The binder covers a stretch of the bacterial cell division protein ZapA where an exposed β-strand edge runs beside a largely hydrophobic helical surface, with charged residues around the rim.

Target sequence: MAASRNYTEVIIDGKVFTLSGFESEEYLQKVSNYLNHKIAECSENESYKKQSSDTKSILLALNIADDYFKAKEQGTSLEIDMESKDKEMYDLKHELISAQIKLENADRAMEKMKEENQELQMKIVQLETEMKNHRKN

Starting minibinder, 70 residues: PSPSERSRETAERIARERGPDWEVIGLSGRDPDTGVTAAAFAVARKDSKDKLLILVILLIIVLASILNAQ

Predicted starting complex, target first:
Amino acid sequence: MAASRNYTEVIIDGKVFTLSGFESEEYLQKVSNYLNHKIAECSENESYKKQSSDTKSILLALNIADDYFKAKEQGTSLEIDMESKDKEMYDLKHELISAQIKLENADRAMEKMKEENQELQMKIVQLETEMKNHRKN
Amino acid sequence: PSPSERSRETAERIARERGPDWEVIGLSGRDPDTGVTAAAFAVARKDSKDKLLILVILLIIVLASILNAQ
């Protein structure tokens, strides 16, 4: 049938439920899969299995509420971590720029020293040559 | 109409098409910190023994929608 329907049928705990689509059909199926997985997890607990159907539903709701608040807290924690990393990155970029400037200055000073050394070497050779020629006179 | 009104209208149409023994069960919520709202609806029999499970299903959808919008 066409995918343009405004409702979704999902299977939860082996039963079919008809849900009206505020969210996409794909998303509602994803939520249904989550719920079926949660039910399976809770069913591993002997205390849960002994409860009435209504009590099971309430316990399931409490477990899901716990997951919701944990996910909300993780989102908040991630935002804080991202802000901290952004600050670290800004500080490192500043340190890198500062180090680059220092390196450029050191390179310039070293090139100047190299040029001065070459000039002095030539002067030494020139003076040694002049001393040798003077003796022969 | 709002997306929530369209969803309710759709569920009510399906319930009418299925007959007088069928009803719409809805749940809505609002996050007081962000103002984000969400709603979900299910079509079920009036004598259904699974109404609490249906409310849990709707609760998951509402909570997930609020969280996903943040």
């Amino acid at each position: 049938m066409a995918a343009s329907r405004n409702y979704t049928e999902v299977i939860i705990d082996g039963k079919v439920f008809t849900l009206s689509g505020f969210e996409s059909e794909e998303y509602l199926q994803k939520v249904s899969n989550y719920l079926n997985h949660k039910i399976a997890e809770c069913s591993e607990n002997e205390s849960y299995k002994k409860q009435s159907s209504d009590t099971k539903s309430i316990l399931l709701a409490l477990n899901i509420a716990d997951d919701y608040f944990k996910a909300k807290e993780q989102g908040t924690s991630l935002e804080i971590d991202m802000e901290s990393k952004d600050k670290e990155m800004y500080d490192l970029k500043h340190e890198l720029i500062s180090a680059q400037i220092k390196l450029e200055n050191a390179d310039r000073a070293m090139e100047k020293m190299k040029e001065e050394n070459q000039e002095l070497q030539m002067k030494i050779v020139q003076l040694e040559t002049e001393m040798k020629n003077h003796r022969k006179n | 109409p709002s997306p929530s009104e369209r969803s309710r209208e759709t569920a009510e149409r399906i319930a009418r098409e299925r007959g007088p023994d069928w009803e719409v069960i809805g749940l809505s919520g609002r996050d007081p910190d962000t103002g984000v709202t969400a709603a979900a609806f299910a079509v079920a029999r009036k004598d259904s023994k699974d109404k609490l499970l249906i409310l849990v299903i709707l609760l998951i959808i509402v909570l997930a929608s609020i969280l996903n919008a943040q």

The binder's second strand pairs with target Thr18 and Ser20, its first helix lies over target Asn6, Tyr7 and Phe22, and its second helix runs along the target's helices. All structures here are models, and computation rather than experiment decides whether a change strengthens, weakens or maintains predicted binding. Each variant alters the working design, meaning the best binder so far, and is ranked against it.

The variant p.Asn68Arg/p.Gln70Arg ranks far higher than the start. Neither original residue holds a steady contact with the target. Arg68, at the end of the second helix, forms a salt bridge with target Glu23 and lies against Tyr27. In the binder's tail, Arg70 pairs with target Glu79 and hydrogen-bonds to Thr76 and the Lys72 backbone. Long, positive side chains probably help by reaching these acidic groups, though their separate contributions are unknown. Both are carried forward.

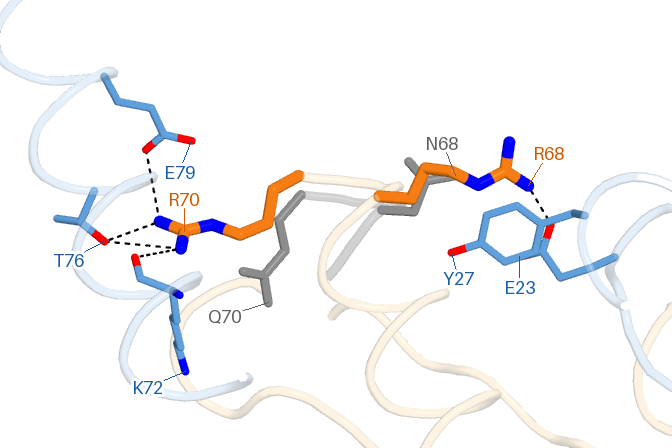
Substitutions p.Asn68Arg/p.Gln70Arg, with old side chains in gray, new ones in orange, and target Glu23, Tyr27, Lys72, Thr76 and Glu79 in blue. Dashes in these pictures mark polar contacts in a single prediction; the text follows the consensus of the predictions, so the two can differ.

In the loop before the second helix, p.Asp50Gln ranks lower. Glutamine still rests against target Lys15 but cannot form the salt bridge that aspartate makes, which suggests that the charge matters more than simple proximity. Asp50 stays.

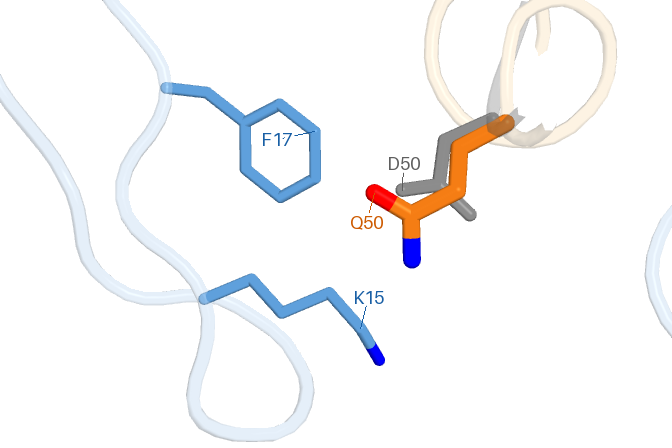
The p.Asp50Gln substitution beside target Lys15 and Phe17.

With p.Ile61Val, the ranking is about the same. Both side chains meet target Leu28 from the binder's second helix. Valine is a carbon smaller but likewise branched and hydrophobic, which seems sufficient here. The working design keeps Ile61.

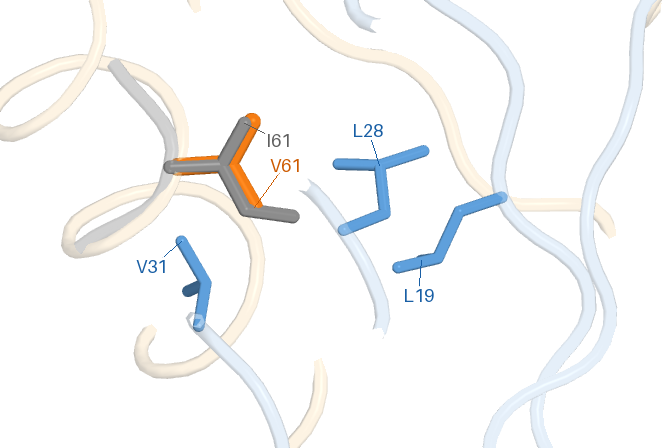
A view of p.Ile61Val with target Leu19, Leu28 and Val31.

The substitution p.Ala42Thr ranks far lower. Ala42 sits in the binder's pairing strand and only grazes target Thr18 and Leu19. The threonine variant cannot be placed reliably on the target, so its contacts are unknown. A branched, polar side chain may not fit this space: a residue that makes little contact need not have room to grow.

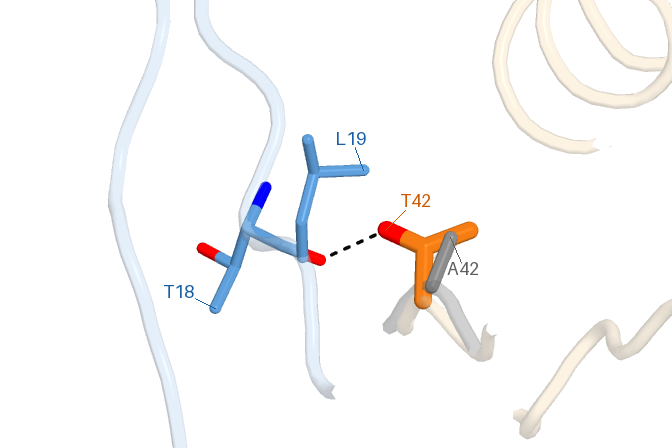
Target Thr18 and Leu19 around p.Ala42Thr.

Combining p.Ile14Trp/p.Ala64Val lowers the rank. In the first helix, tryptophan keeps isoleucine's contact with target Tyr7 and also reaches Thr18, while binder Arg18 and Val43 stop packing against that threonine. In the second helix, valine still touches target Tyr27 but lacks alanine's backbone hydrogen bond to it. New hydrophobic contacts from binder Leu59, Ile60 and Ile61 apparently do not compensate. Either substitution could be responsible, and neither is kept.

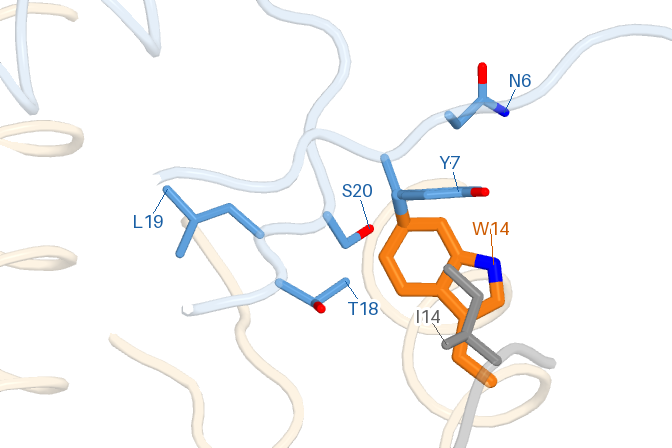
The p.Ile14Trp substitution near target Asn6, Tyr7, Thr18 and Ser20.

The variant p.Arg18Ser ranks far lower. From the first helix, arginine forms a salt bridge with target Glu9 and both hydrogen-bonds to and leans on target Thr18. The short, neutral serine makes no lasting contact, and binder Ser7, Val43 and Ala64 lose packing as well. Arg18 therefore looks like an anchor that steadies more than its own neighbourhood.

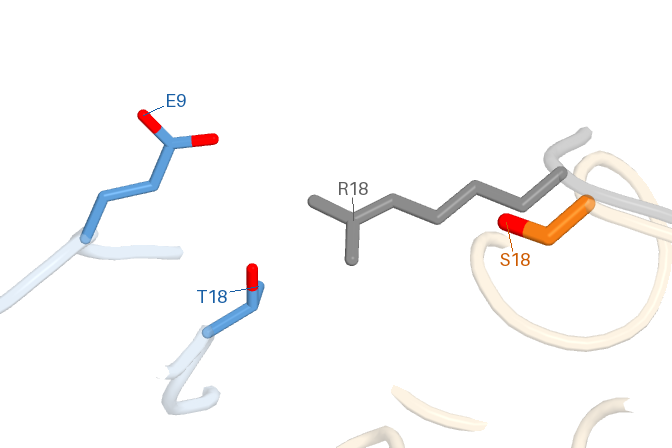
A close-up of p.Arg18Ser with target Glu9 and Thr18.

Earlier in the same helix, p.Ser7Asp ranks lower. Like serine, aspartate has a backbone hydrogen bond with target Ser20 and sits against Gly21. The differences lie elsewhere: binder Pro3 leaves target Phe22 and binder Ser65 loses its hydrogen bond to target Glu23, although binder Ile60 gains target Leu35. A charged group this close to the target's loop may disturb how the binder settles.

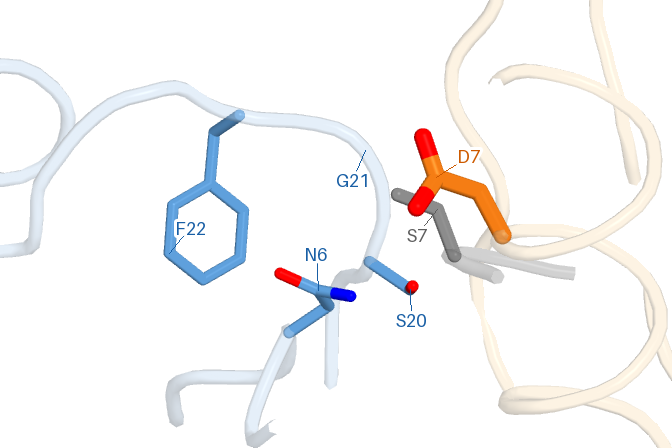
Target Asn6, Ser20, Gly21 and Phe22 around p.Ser7Asp.

Introducing p.Ser65Ala gives a lower rank. The serine hydroxyl, on the second helix, hydrogen-bonds to target Glu23, whereas alanine merely brushes Glu23 and Tyr27. Alanine generally suits a helix better, but here the polar contact appears to be worth more.

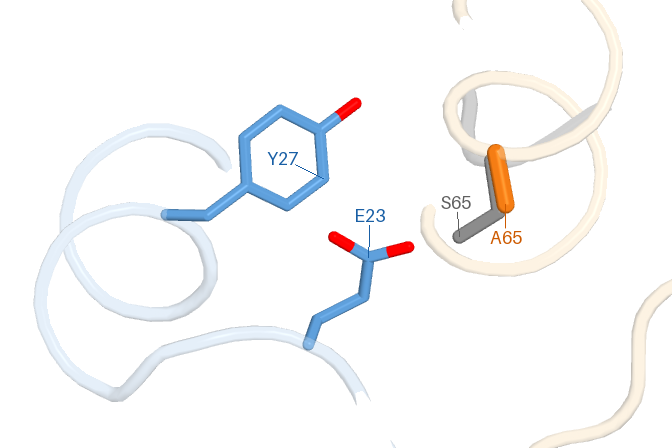
The p.Ser65Ala substitution next to target Glu23 and Tyr27.

The pair p.Ile61Phe/p.Leu67Tyr ranks lower. Phenylalanine extends the contact at binder position 61 from target Leu28 to Leu19 and Val31. Tyrosine, however, gives up leucine's packing against target Tyr68 and Lys72, and the salt bridges from binder Asp31 and Asp33 to Lys72 disappear. The losses around that lysine plausibly outweigh the added packing, but neither substitution is tested alone.

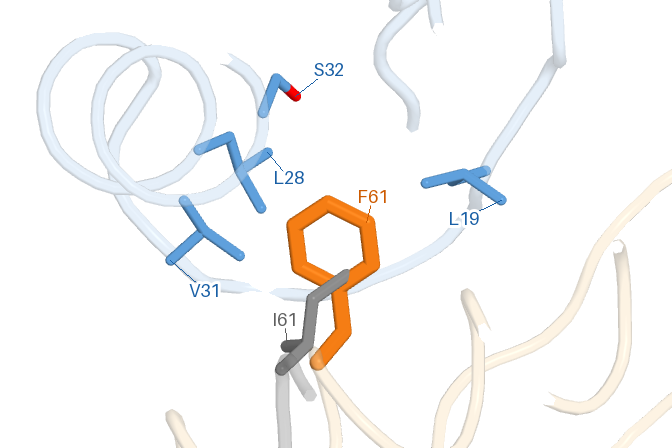
A view of p.Ile61Phe among target Leu19, Leu28, Val31 and Ser32.

With p.Ala38Val/p.Ala64Trp, the design ranks far lower. Binder Ala38, in the second strand, lies against target Phe22, while binder Ala64 is close enough to target Tyr27 to touch it and make a backbone hydrogen bond. With both enlarged, the model finds no dependable binding arrangement. Crowding is a reasonable guess, though it could arise at either site.

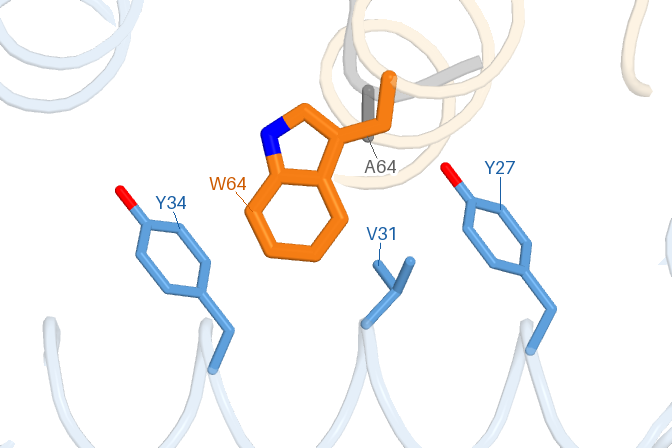
The p.Ala64Trp substitution with target Tyr27, Val31 and Tyr34.

Midway along the second helix, p.Ile60Pro ranks far lower. Isoleucine contacts target Val31, Tyr34 and Ile64, whereas the proline variant has no trustworthy placement. Proline lacks the backbone amide hydrogen that a helix relies on, so it probably distorts the segment carrying much of the hydrophobic interface.

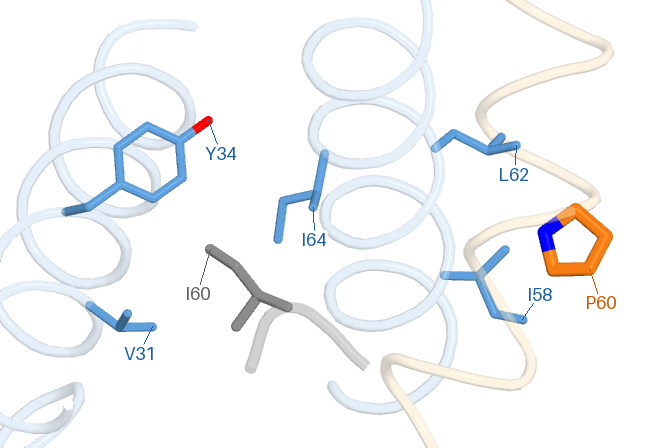
The p.Ile60Pro variant overlaid on the earlier design's pose, with target Val31, Tyr34 and Ile64.

The double substitution p.Arg6Asp/p.Ser7Asp ranks lower. Binder position 6 has no persistent target contact with either side chain, and Asp7 retains serine's contacts with target Ser20 and Gly21. Binder Ile60 again picks up target Leu35. These contacts do not explain the drop, but it agrees with the result for p.Ser7Asp alone.

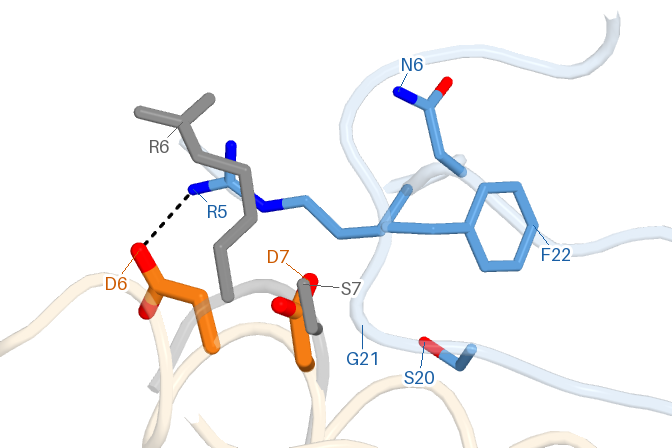
Substitutions p.Arg6Asp/p.Ser7Asp near target Arg5, Asn6, Ser20, Gly21 and Phe22.

In the first helix, p.Thr10Glu ranks higher. Threonine touches target Asn6 and Tyr7, while glutamate keeps only Asn6, and farther away binder Leu59 comes to meet target Ala61. The contacts offer no clear reason for the gain. Glutamate is a better helix former than threonine and might feel the positive charge of target Arg5, although no steady salt bridge appears. Glu10 joins the working design.

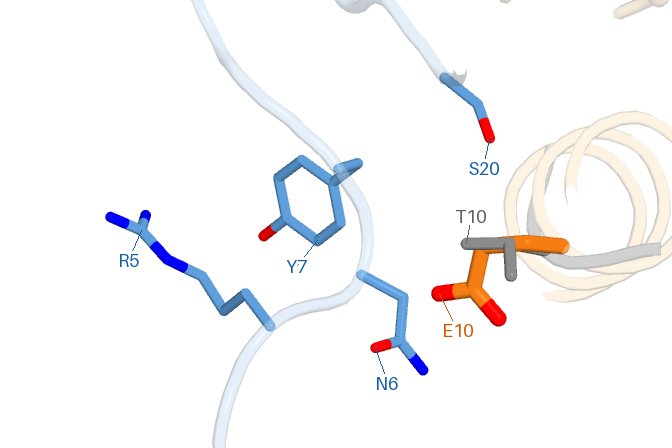
A close-up of p.Thr10Glu with target Arg5, Asn6, Tyr7 and Ser20.

The variant p.Asp50Lys ranks far lower. It replaces the acidic partner of target Lys15 with another positive charge, and the binder's position becomes uncertain. Losing the salt bridge and adding repulsion is the likely cause, in keeping with the milder setback from neutral glutamine.

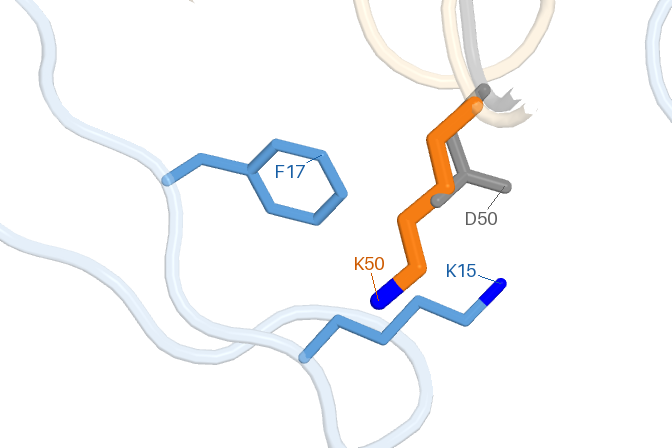
The p.Asp50Lys variant overlaid on the earlier design's pose, beside target Lys15 and Phe17.

Making p.Leu63Trp sends the rank far lower. Leucine, on the second helix, rests against target Tyr68, but tryptophan finds no stable partner. The binder shifts on the target, separating its Ser7 from target Ser20 and Gly21 and breaking the salt bridge between its Arg18 and target Glu9. The large indole ring seems incompatible with the original fit.

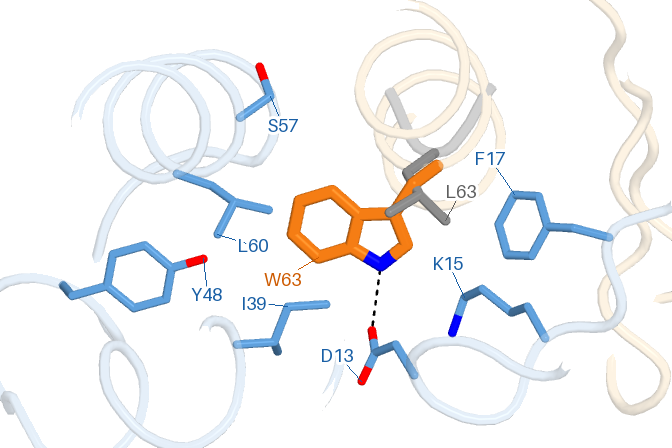
A view of p.Leu63Trp with the old binder laid onto the new pose, showing target Asp13, Lys15, Phe17, Ile39, Tyr48, Ser57 and Leu60.

In the pairing strand, p.Phe41Val ranks lower. Valine preserves the main-chain hydrogen bond to target Ser20 and adds packing there, and binder Asp50 and Ile61 gain contacts too. However, binder Ala64 loses its hold on target Tyr27, and binder Leu59 parts from target Ala61. Phenylalanine may help position the second helix from within the binder, and it is retained.

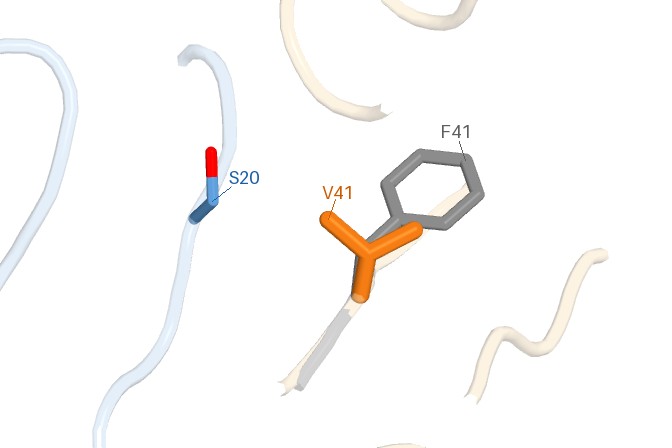
The p.Phe41Val substitution opposite target Ser20.

With p.Ile60Ala, the design ranks higher. Alanine keeps the contact with target Ile64 and exchanges target Val31 and Tyr34 for Leu35, while binder Leu59 no longer touches target Ala61. A small residue may let the helices sit together more comfortably, and unlike proline, alanine supports a helical backbone. Ala60 is carried forward.

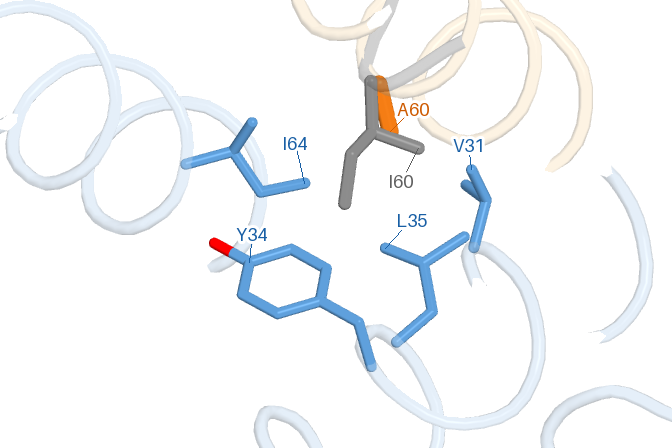
Target Val31, Tyr34, Leu35 and Ile64 around p.Ile60Ala.

The substitution p.Asp50Arg ranks lower. Arginine lies alongside target Lys15 without aspartate's salt bridge, and added packing between binder Asp33 and target Lys72 does not appear to make up for it. Glutamine, lysine and arginine together point to a preference for negative charge in this loop.

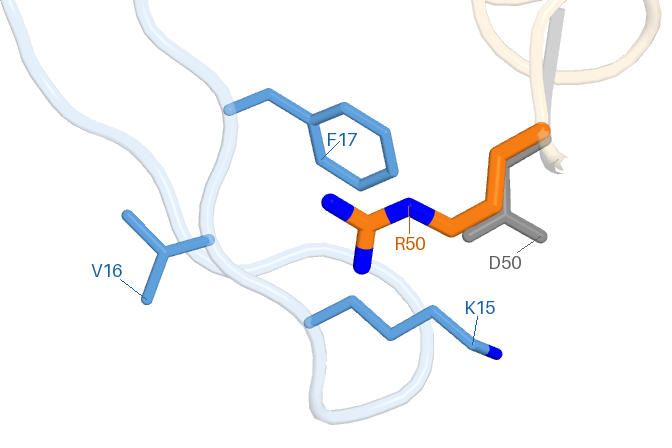
A close-up of p.Asp50Arg with target Lys15, Val16 and Phe17.

The combination p.Val43Ser/p.Ala60Leu ranks far lower. In the working design, Val43 pairs its backbone with target Thr18 and packs against it, while Ala60 meets target Leu35 and Ile64. The variant yields no reliable model of the complex. Serine could loosen the strand, since it favors that conformation less than valine does, and leucine could crowd the helical surface, but the effects cannot be separated.

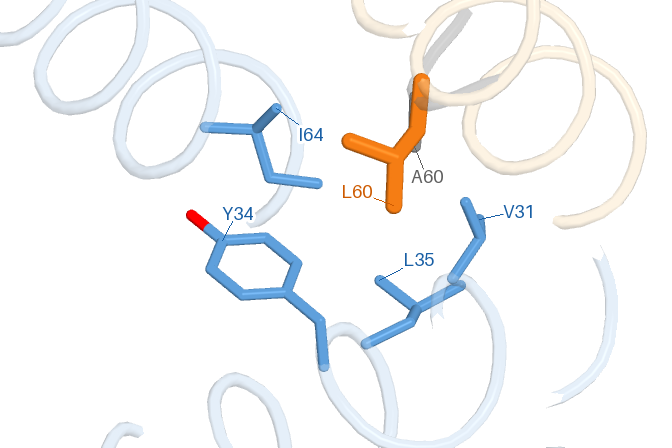
The p.Ala60Leu substitution among target Val31, Tyr34, Leu35 and Ile64.

The best design overall carries p.Thr10Glu/p.Ile60Ala/p.Asn68Arg/p.Gln70Arg. It ranks far higher than the start, and its interface is predicted with confidence.

Final sequence: PSPSERSREEAERIARERGPDWEVIGLSGRDPDTGVTAAAFAVARKDSKDKLLILVILLAIVLASILRAR

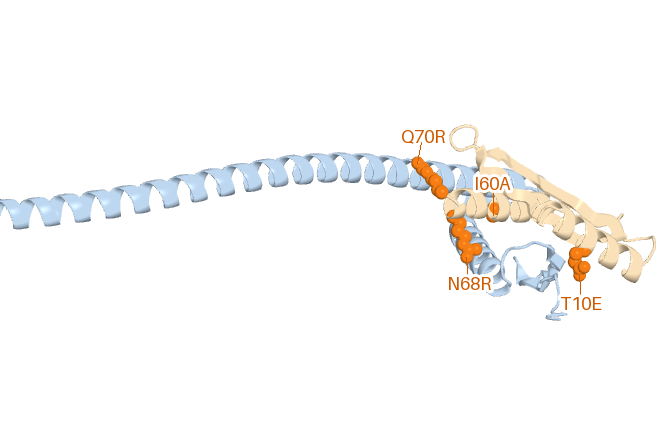
The whole final complex, with the target in pale blue, the binder in pale orange and side chains that differ from the start as orange spheres.

On this surface of ZapA, the predictions favor a paired strand beside a hydrophobic helix. Binder Phe41 and Val43 supply the backbone pairing with target Ser20 and Thr18. Along the binder's helix, Leu53, Ile54 and Ile57 cover target Phe17, isoleucine or valine at position 61 meets target Leu28, and the leucines at 63 and 67 meet target Tyr68. Alanine is the preferred residue among those tried at binder positions 42 and 60, and possibly at 38 and 64, where larger residues appear only in combinations.

Around the rim, the predictions favor complementary charges: binder Arg18 with target Glu9, binder Asp50 with target Lys15, and binder Arg68 and Arg70, tested together, with target Glu23 and Glu79. Binder Asp31 and Asp33 also pair with target Lys72. Serine suits binder positions 7 and 65, and glutamate suits position 10. Predicted binding suffers from removing the charge at binder position 18, neutralizing or reversing it at 50, or placing aspartate at 7, threonine at 42, proline at 60 or tryptophan at 63.